# Shaping a minibinder for a GatB/YqeY domain

A lone phenylalanine is the only aromatic residue in a mostly helical site crowded with charges. The site belongs to our target, a GatB/YqeY domain-containing protein. What should a 94-residue minibinder offer such a surface?

The target sequence: MSLKDRLLNDMKESMKNKDKDRLSVIRMARAAILNAEKEKMRELEEGEVIEVLAREVKQRKESLPEFEKGNRPDLVEKIQREIDVLMEYLPKQLTETEIEDIVRQTIMELGANSLKDMGKVMGKLMPQLKGRADGSLVNKIVKQLLQ

The starting binder: MSLYQAIVQRVENHDVTDAEIDRLVAIYFPDKFEEAVEREAERGGGGRRGERRRGSRRSSRYEEEVEEARRFRRFLKFLKKKKKEEKALERELQ

The two are predicted to dock like this:
Amino acid sequence: MSLKDRLLNDMKESMKNKDKDRLSVIRMARAAILNAEKEKMRELEEGEVIEVLAREVKQRKESLPEFEKGNRPDLVEKIQREIDVLMEYLPKQLTETEIEDIVRQTIMELGANSLKDMGKVMGKLMPQLKGRADGSLVNKIVKQLLQ
Amino acid sequence: MSLYQAIVQRVENHDVTDAEIDRLVAIYFPDKFEEAVEREAERGGGGRRGERRRGSRRSSRYEEEVEEARRFRRFLKFLKKKKKEEKALERELQ
Repeated sequence: MSLKDRLLNDMKESMKNKDKDRLSVIRMARAAILNAEKEKMRELEEGEVIEVLAREVKQRKESLPEFEKGNRPDLVEKIQREIDVLMEYLPKQLTETEIEDIVRQTIMELGANSLKDMGKVMGKLMPQLKGRADGSLVNKIVKQLLQ
Repeated sequence: MSLYQAIVQRVENHDVTDAEIDRLVAIYFPDKFEEAVEREAERGGGGRRGERRRGSRRSSRYEEEVEEARRFRRFLKFLKKKKKEEKALERELQ
């Protein structure tokens, strides 16, 4: 049921199906998770696993313009397929309205009332929102609501 | 074949080191790569602004090219990472 369990099971299934592209992506995701666990000297929490996967997506999205500059549509297509695989493991992205509702509730729970509380609010929010929301949008909404 | 394509192909087809990647970026962006690296190493907390002359000020186009060099460097490192994983996968499936 965990993302780490799903990745392991899907890796085995990809090996059985001889799906090299899917297998490569899953192995890179699992390696990134293991490296992060080694750095922290503990297992990652589910939100941290999501953050690692979101980072893998970001790296690939950043590479697309470079492959286009190199006139490599074959690699653009391959990278897009890899992004699609990684997105299967990321949660549904929150809408701006959903983010705002969560921010309002967190501000109320903490009794936050000014920009001095910004760090406290962000610290409570970010574990809940990892991989589901754009950090810059969350920051903007928190600022708007604490002013 | 363009210089850009030749550099990308070299990273795709050979085991290059991070130092080789830096040299390839410097070939393609000769003045901008060194500034990007120097800015990372130079952490003087705001620097020495009073000595900057008008002729030495960076334009927005110059800053865009420095960022292009940084993006290209990250891109080549990403290619290296993918090549290593594909090679490791290929050995596992033999």

Every structure here is modelled, and every verdict on binding is a prediction drawn from those models, not a measurement.

The binder's fourth helix supplies most of the contacts, laying F75 and L79 against target F67, while its first helix reaches the target between E66 and R72. Each candidate makes substitutions in the best binder so far, which we call the parent.

## Y4R + F75L

Does Y4R + F75L give the target a stronger partner? No, it is predicted to give a far weaker one. In the parent, Y4 on the first helix hydrogen-bonds to target E66 and rests against K69 and G70, while binder F75 covers target S63, E66 and F67. Both rings go at once and the candidate finds no reliable placement, so we cannot blame either substitution alone.

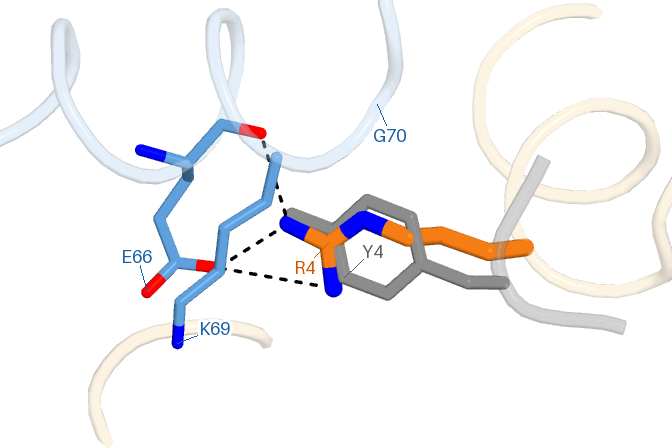
Y4R near target E66, K69 and G70, with the old side chain gray, the new one orange and target residues blue. Dashes in these pictures mark polar contacts in a single prediction; the description keeps to bonds found in a majority of the models.

## D31E

What is the verdict on D31E? Neutral, by prediction. This binder loop residue keeps its negative charge and gains one methylene group. Neither version holds a lasting contact with the target, which probably explains the indifference. The parent stays.

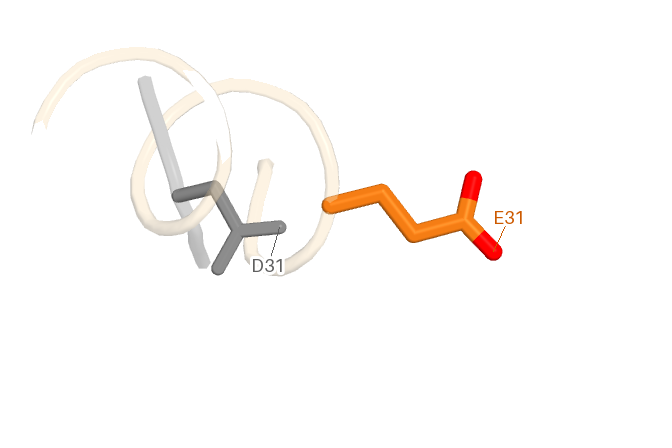
D31E, with the old binder laid onto the new pose and no target residue near enough to draw.

## E12H + K82E + E86M + L89R

Is E12H + K82E + E86M + L89R good or bad news for binding? Very bad news, the model predicts. The parent's E12, K82 and E86 form salt bridges with target R72, E82 and K78 respectively, and its L89 lies against target L23, S24 and R27. The candidate cannot be placed with confidence. It may suffer from putting an acid beside target E82 and a base beside target R27, but these effects are not separated.

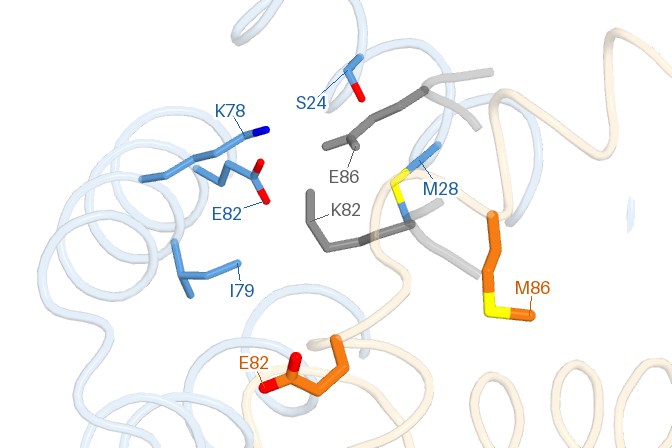
K82E + E86M laid onto the parent's pose, with target S24, M28, K78, I79 and E82.

## E85K

Does E85K make a stronger partner? No, a weaker one is predicted. The parent's E85, on the fourth helix, leans on target M28 without forming a salt bridge. Lysine reverses the charge near target R27, so repulsion is plausible, though the candidate's placement is too uncertain to confirm it.

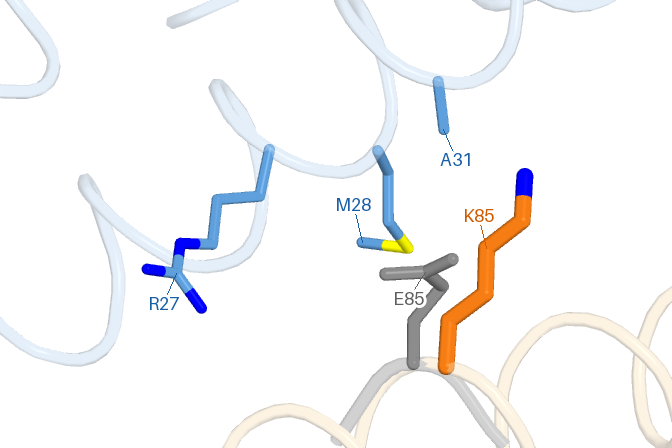
E85K beside target R27, M28 and A31.

## Y4R + F75M + K82T + A88Y

How should we judge Y4R + F75M + K82T + A88Y? As strongly detrimental to predicted binding. Beyond replacing two contacting rings, it removes binder K82, which pairs with target E82 and touches I79. Threonine is short and uncharged, so it cannot supply that bridge. Tyrosine also adds bulk where binder A88 just grazes target R27. No dependable complex emerges to show which change matters.

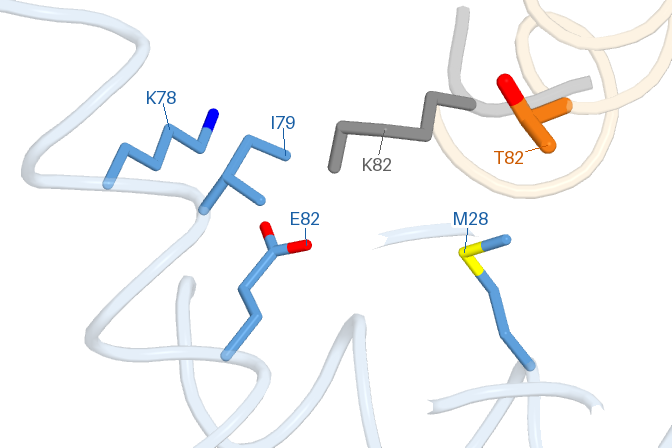
K82T laid onto the parent's pose, with target M28, K78, I79 and E82.

## V8I + K77Y

Is V8I + K77Y good or bad news? Good news: predicted binding improves, and this becomes the parent. Neither original residue has a steady hold on the target. Isoleucine, one carbon larger than valine, now brushes target E66 and G70 from the first helix, while Y77 on the fourth still makes no lasting contact. Such light touches hardly explain the gain, so the credit stays with the pair.

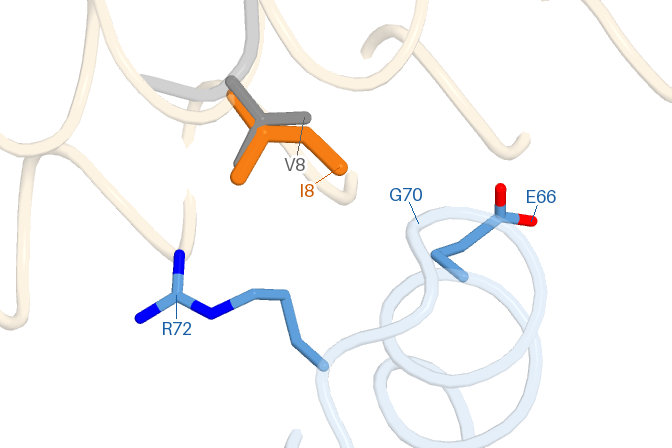
V8I near target E66, G70 and R72.

## F78M

Would F78M give the target a stronger partner? No, a much weaker one in the prediction, with no settled binding position. The parent's F78 sits on the fourth helix against target Q59, R60, S63 and I79. Methionine is also hydrophobic, but narrow and flexible. Because this substitution comes alone, it suggests that the patch needs the breadth and rigidity of the ring.

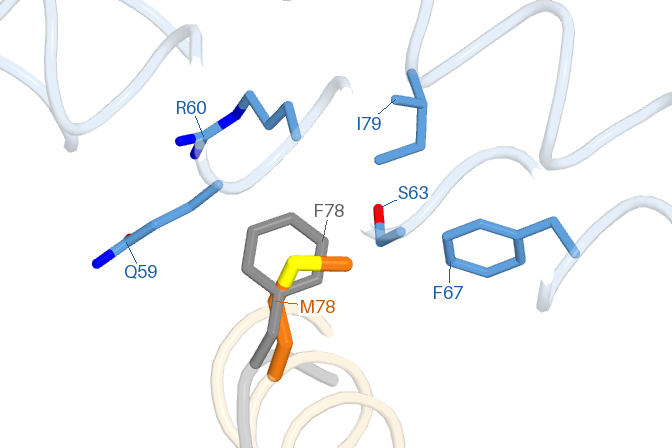
F78M among target Q59, R60, S63, F67 and I79.

## F75Y + K81Y

And the verdict on F75Y + K81Y? Severely detrimental to modelled binding. The first substitution adds a hydroxyl where the binder meets target S63, E66 and F67. The second removes a lysine that forms a salt bridge with target E56 and a hydrogen bond with Q59. Crowding or lost charge pairing could be responsible, but there is no trustworthy arrangement to inspect.

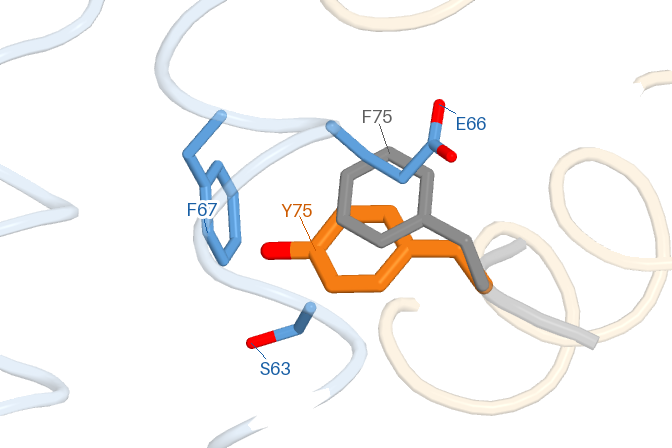
F75Y laid onto the parent's pose, with target S63, E66 and F67.

## R71I + F72L + A88P + L89K

What news does R71I + F72L + A88P + L89K bring? Very bad news for predicted binding, and an unresolved placement. The parent's R71 and F72 only skim target E66, as its A88 skims R27. Proline, however, lacks the backbone hydrogen a helix relies on and may distort the fourth helix. Lysine at binder position 89 also brings positive charge to the patch of target L23, S24 and R27. Both remain suspects only.

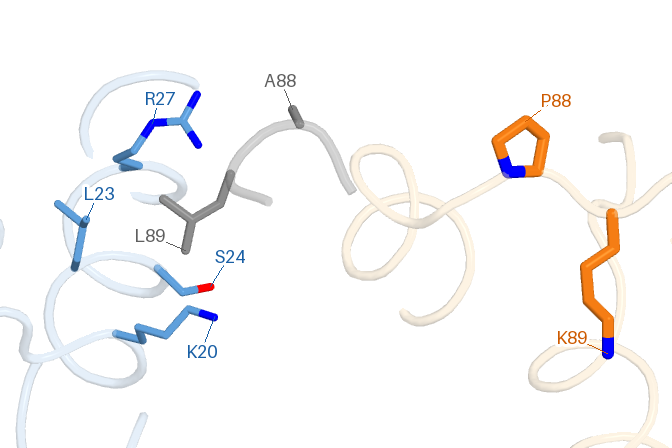
L89K + A88P laid onto the parent's pose, with target K20, L23, S24 and R27.

## K81M + E86Q + E92A + L93V

Does K81M + E86Q + E92A + L93V yield a stronger partner? No, we expect a far weaker one. The parent's K81, E86 and E92 pair with target E56, K78 and R27 respectively, and all become uncharged. Valine also shortens binder L93, which rests on target K20 and L23. The candidate does not dock convincingly, consistent with these fourth-helix contacts mattering as a group.

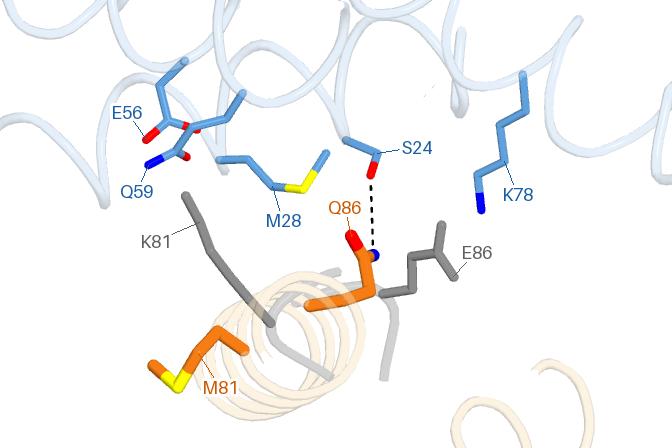
E86Q + K81M with target S24, M28, E56, Q59 and K78.

## E12L

What is the verdict on E12L? Beneficial, by prediction, and it is carried forward. The first helix trades a salt bridge to target R72 for light leucine contacts with R72 and L75, and binder Q5 loses its hydrogen bond to the backbone of target G70. Leucine may suit the target's nearby L75, but the contacts do not readily account for the gain.

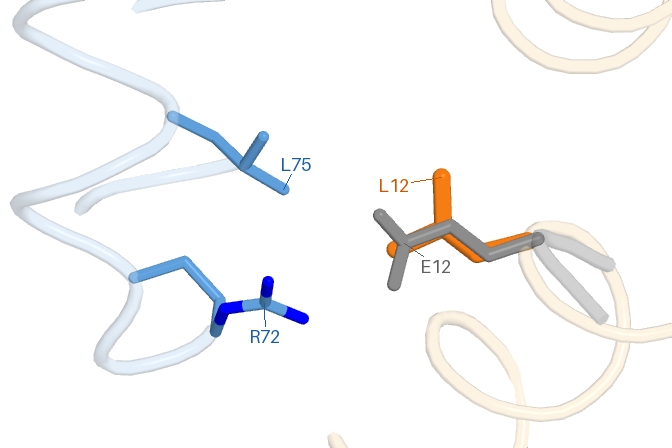
E12L beside target R72 and L75.

## F72R

Is F72R good or bad news? Very bad news for computed binding. The parent's F72 only grazes target E66, and arginine makes no lasting contact. Yet the binder shifts, and its Y4 loses a hydrogen bond to target E66 along with its packing against K69 and G70. Perhaps this fourth-helix ring works within the binder, holding the first helix in position.

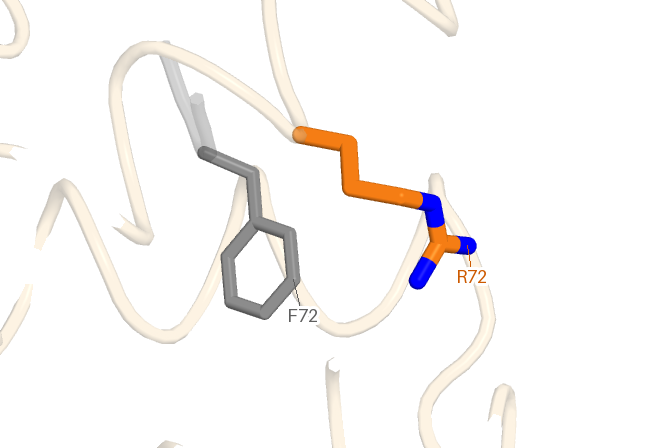
F72R, with the old binder laid onto the new pose and no target residue near enough to draw.

## K81R

Does K81R offer the target a stronger partner? Yes, it is predicted to, and we have a new parent. Arginine keeps lysine's salt bridge to target E56 and hydrogen bond to Q59, and adds packing against M28. Its longer reach and flat charged tip seem to outweigh two costs: it approaches the positive target R60, and binder L93 loses touch with target L23.

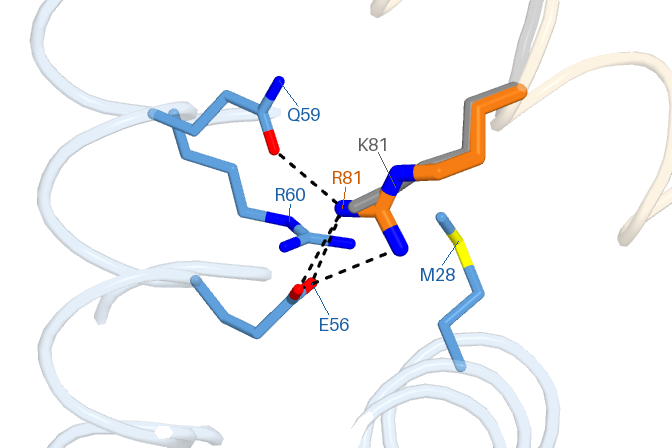
K81R among target M28, E56, Q59 and R60.

## F72H

How do we judge F72H? As highly detrimental in the model. Histidine keeps a ring where the parent's F72 skims target E66, but it is smaller and more polar, and no reliable complex results. So slight a contact cannot explain the loss, which again suggests a structural role for phenylalanine inside the binder.

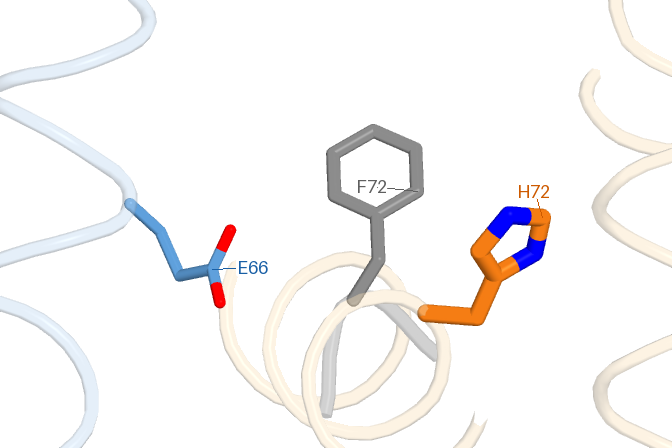
F72H laid onto the parent's pose, with target E66.

## Y4R + Q5E + L12E + F75A

Is Y4R + Q5E + L12E + F75A good or bad news? Good news for predicted binding, and all four are carried forward. Binder R4 keeps tyrosine's packing against target K69 and G70, despite sharing K69's charge, and engages E66 through a salt bridge and a backbone hydrogen bond. Binder E5 rests on target G70 as glutamine does in the parent. Binder E12 restores the bridge to target R72, although near the acidic D74.

Binder A75 still meets target S63, E66 and F67, and its small size may let the helices settle differently. Binder I8 now packs against target F67, and binder R71 bridges to target E66. In exchange, binder F78 leaves target S63, and binder K82 leaves target M28 and I79. The gain belongs to the combination.

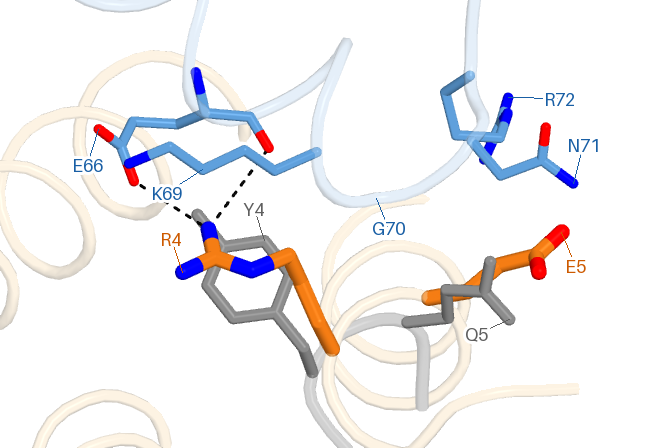
Y4R + Q5E with target E66, K69, G70, N71 and R72.

## R4Y

Does R4Y make a stronger partner? No, a roughly equivalent one is predicted, so the parent keeps arginine. Tyrosine hydrogen-bonds to target E66 and preserves the packing against K69 and G70. Losing the salt bridge may be offset by relieving repulsion from K69. Arginine alone is therefore unlikely to explain the previous gain.

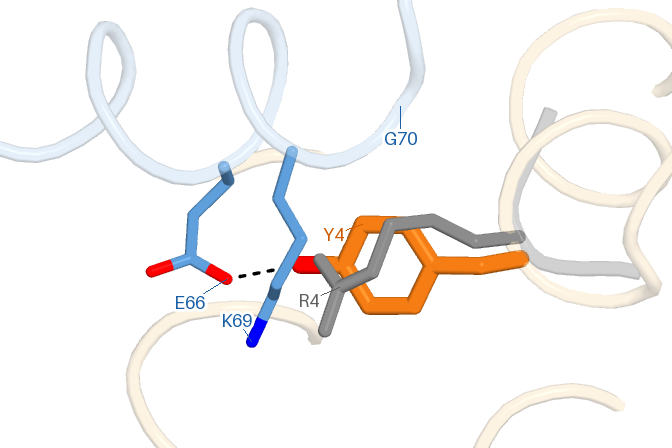
R4Y near target E66, K69 and G70.

## What the target asks of a binder

The best design carries Y4R + Q5E + V8I + F75A + K77Y + K81R. Its interface is modelled with confidence, and it is predicted to bind far better than the start.

Its sequence: MSLREAIIQRVENHDVTDAEIDRLVAIYFPDKFEEAVEREAERGGGGRRGERRRGSRRSSRYEEEVEEARRFRRALYFLKRKKKEEKALERELQ

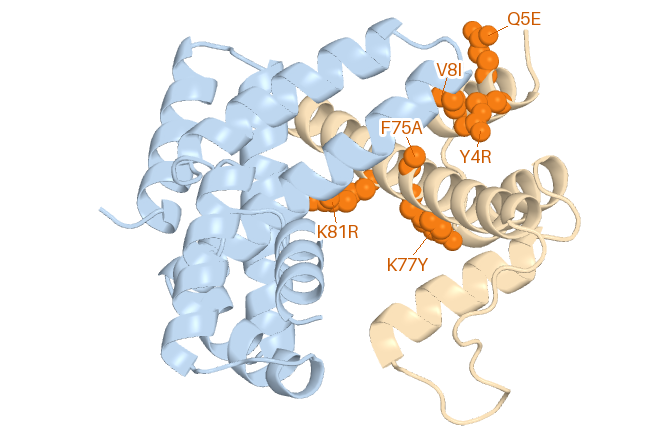
The final complex, with the target pale blue, the binder pale orange and side chains that differ from the start as orange spheres.

The predictions favor a long helix with a hydrophobic stripe. Binder F78 supplies a broad ring against target Q59, R60 and I79, binder L79 covers target F67 and L75, and binder L89 and L93 meet the stretch from target K20 to R27. Complementary charges border the stripe: binder R71, R74, R81 and K82 pair with target E66, E62, E56 and E82, while binder E86 and E92 pair with target K78 and R27. Among these, arginine at 81 is the one preference tested alone.

Around target E66 and F67, the models allow more freedom. Binder position 4 takes arginine or tyrosine, and position 75 can shrink to alanine in company with the first-helix substitutions, with binder I8 also reaching F67. Leucine and glutamate at binder position 12 each appear in an improved candidate.

The predictions disfavor methionine at binder position 78, lysine at 85, and combinations that strip several salt bridges. They also favor keeping binder F72 over polar replacements, even though it scarcely meets the target.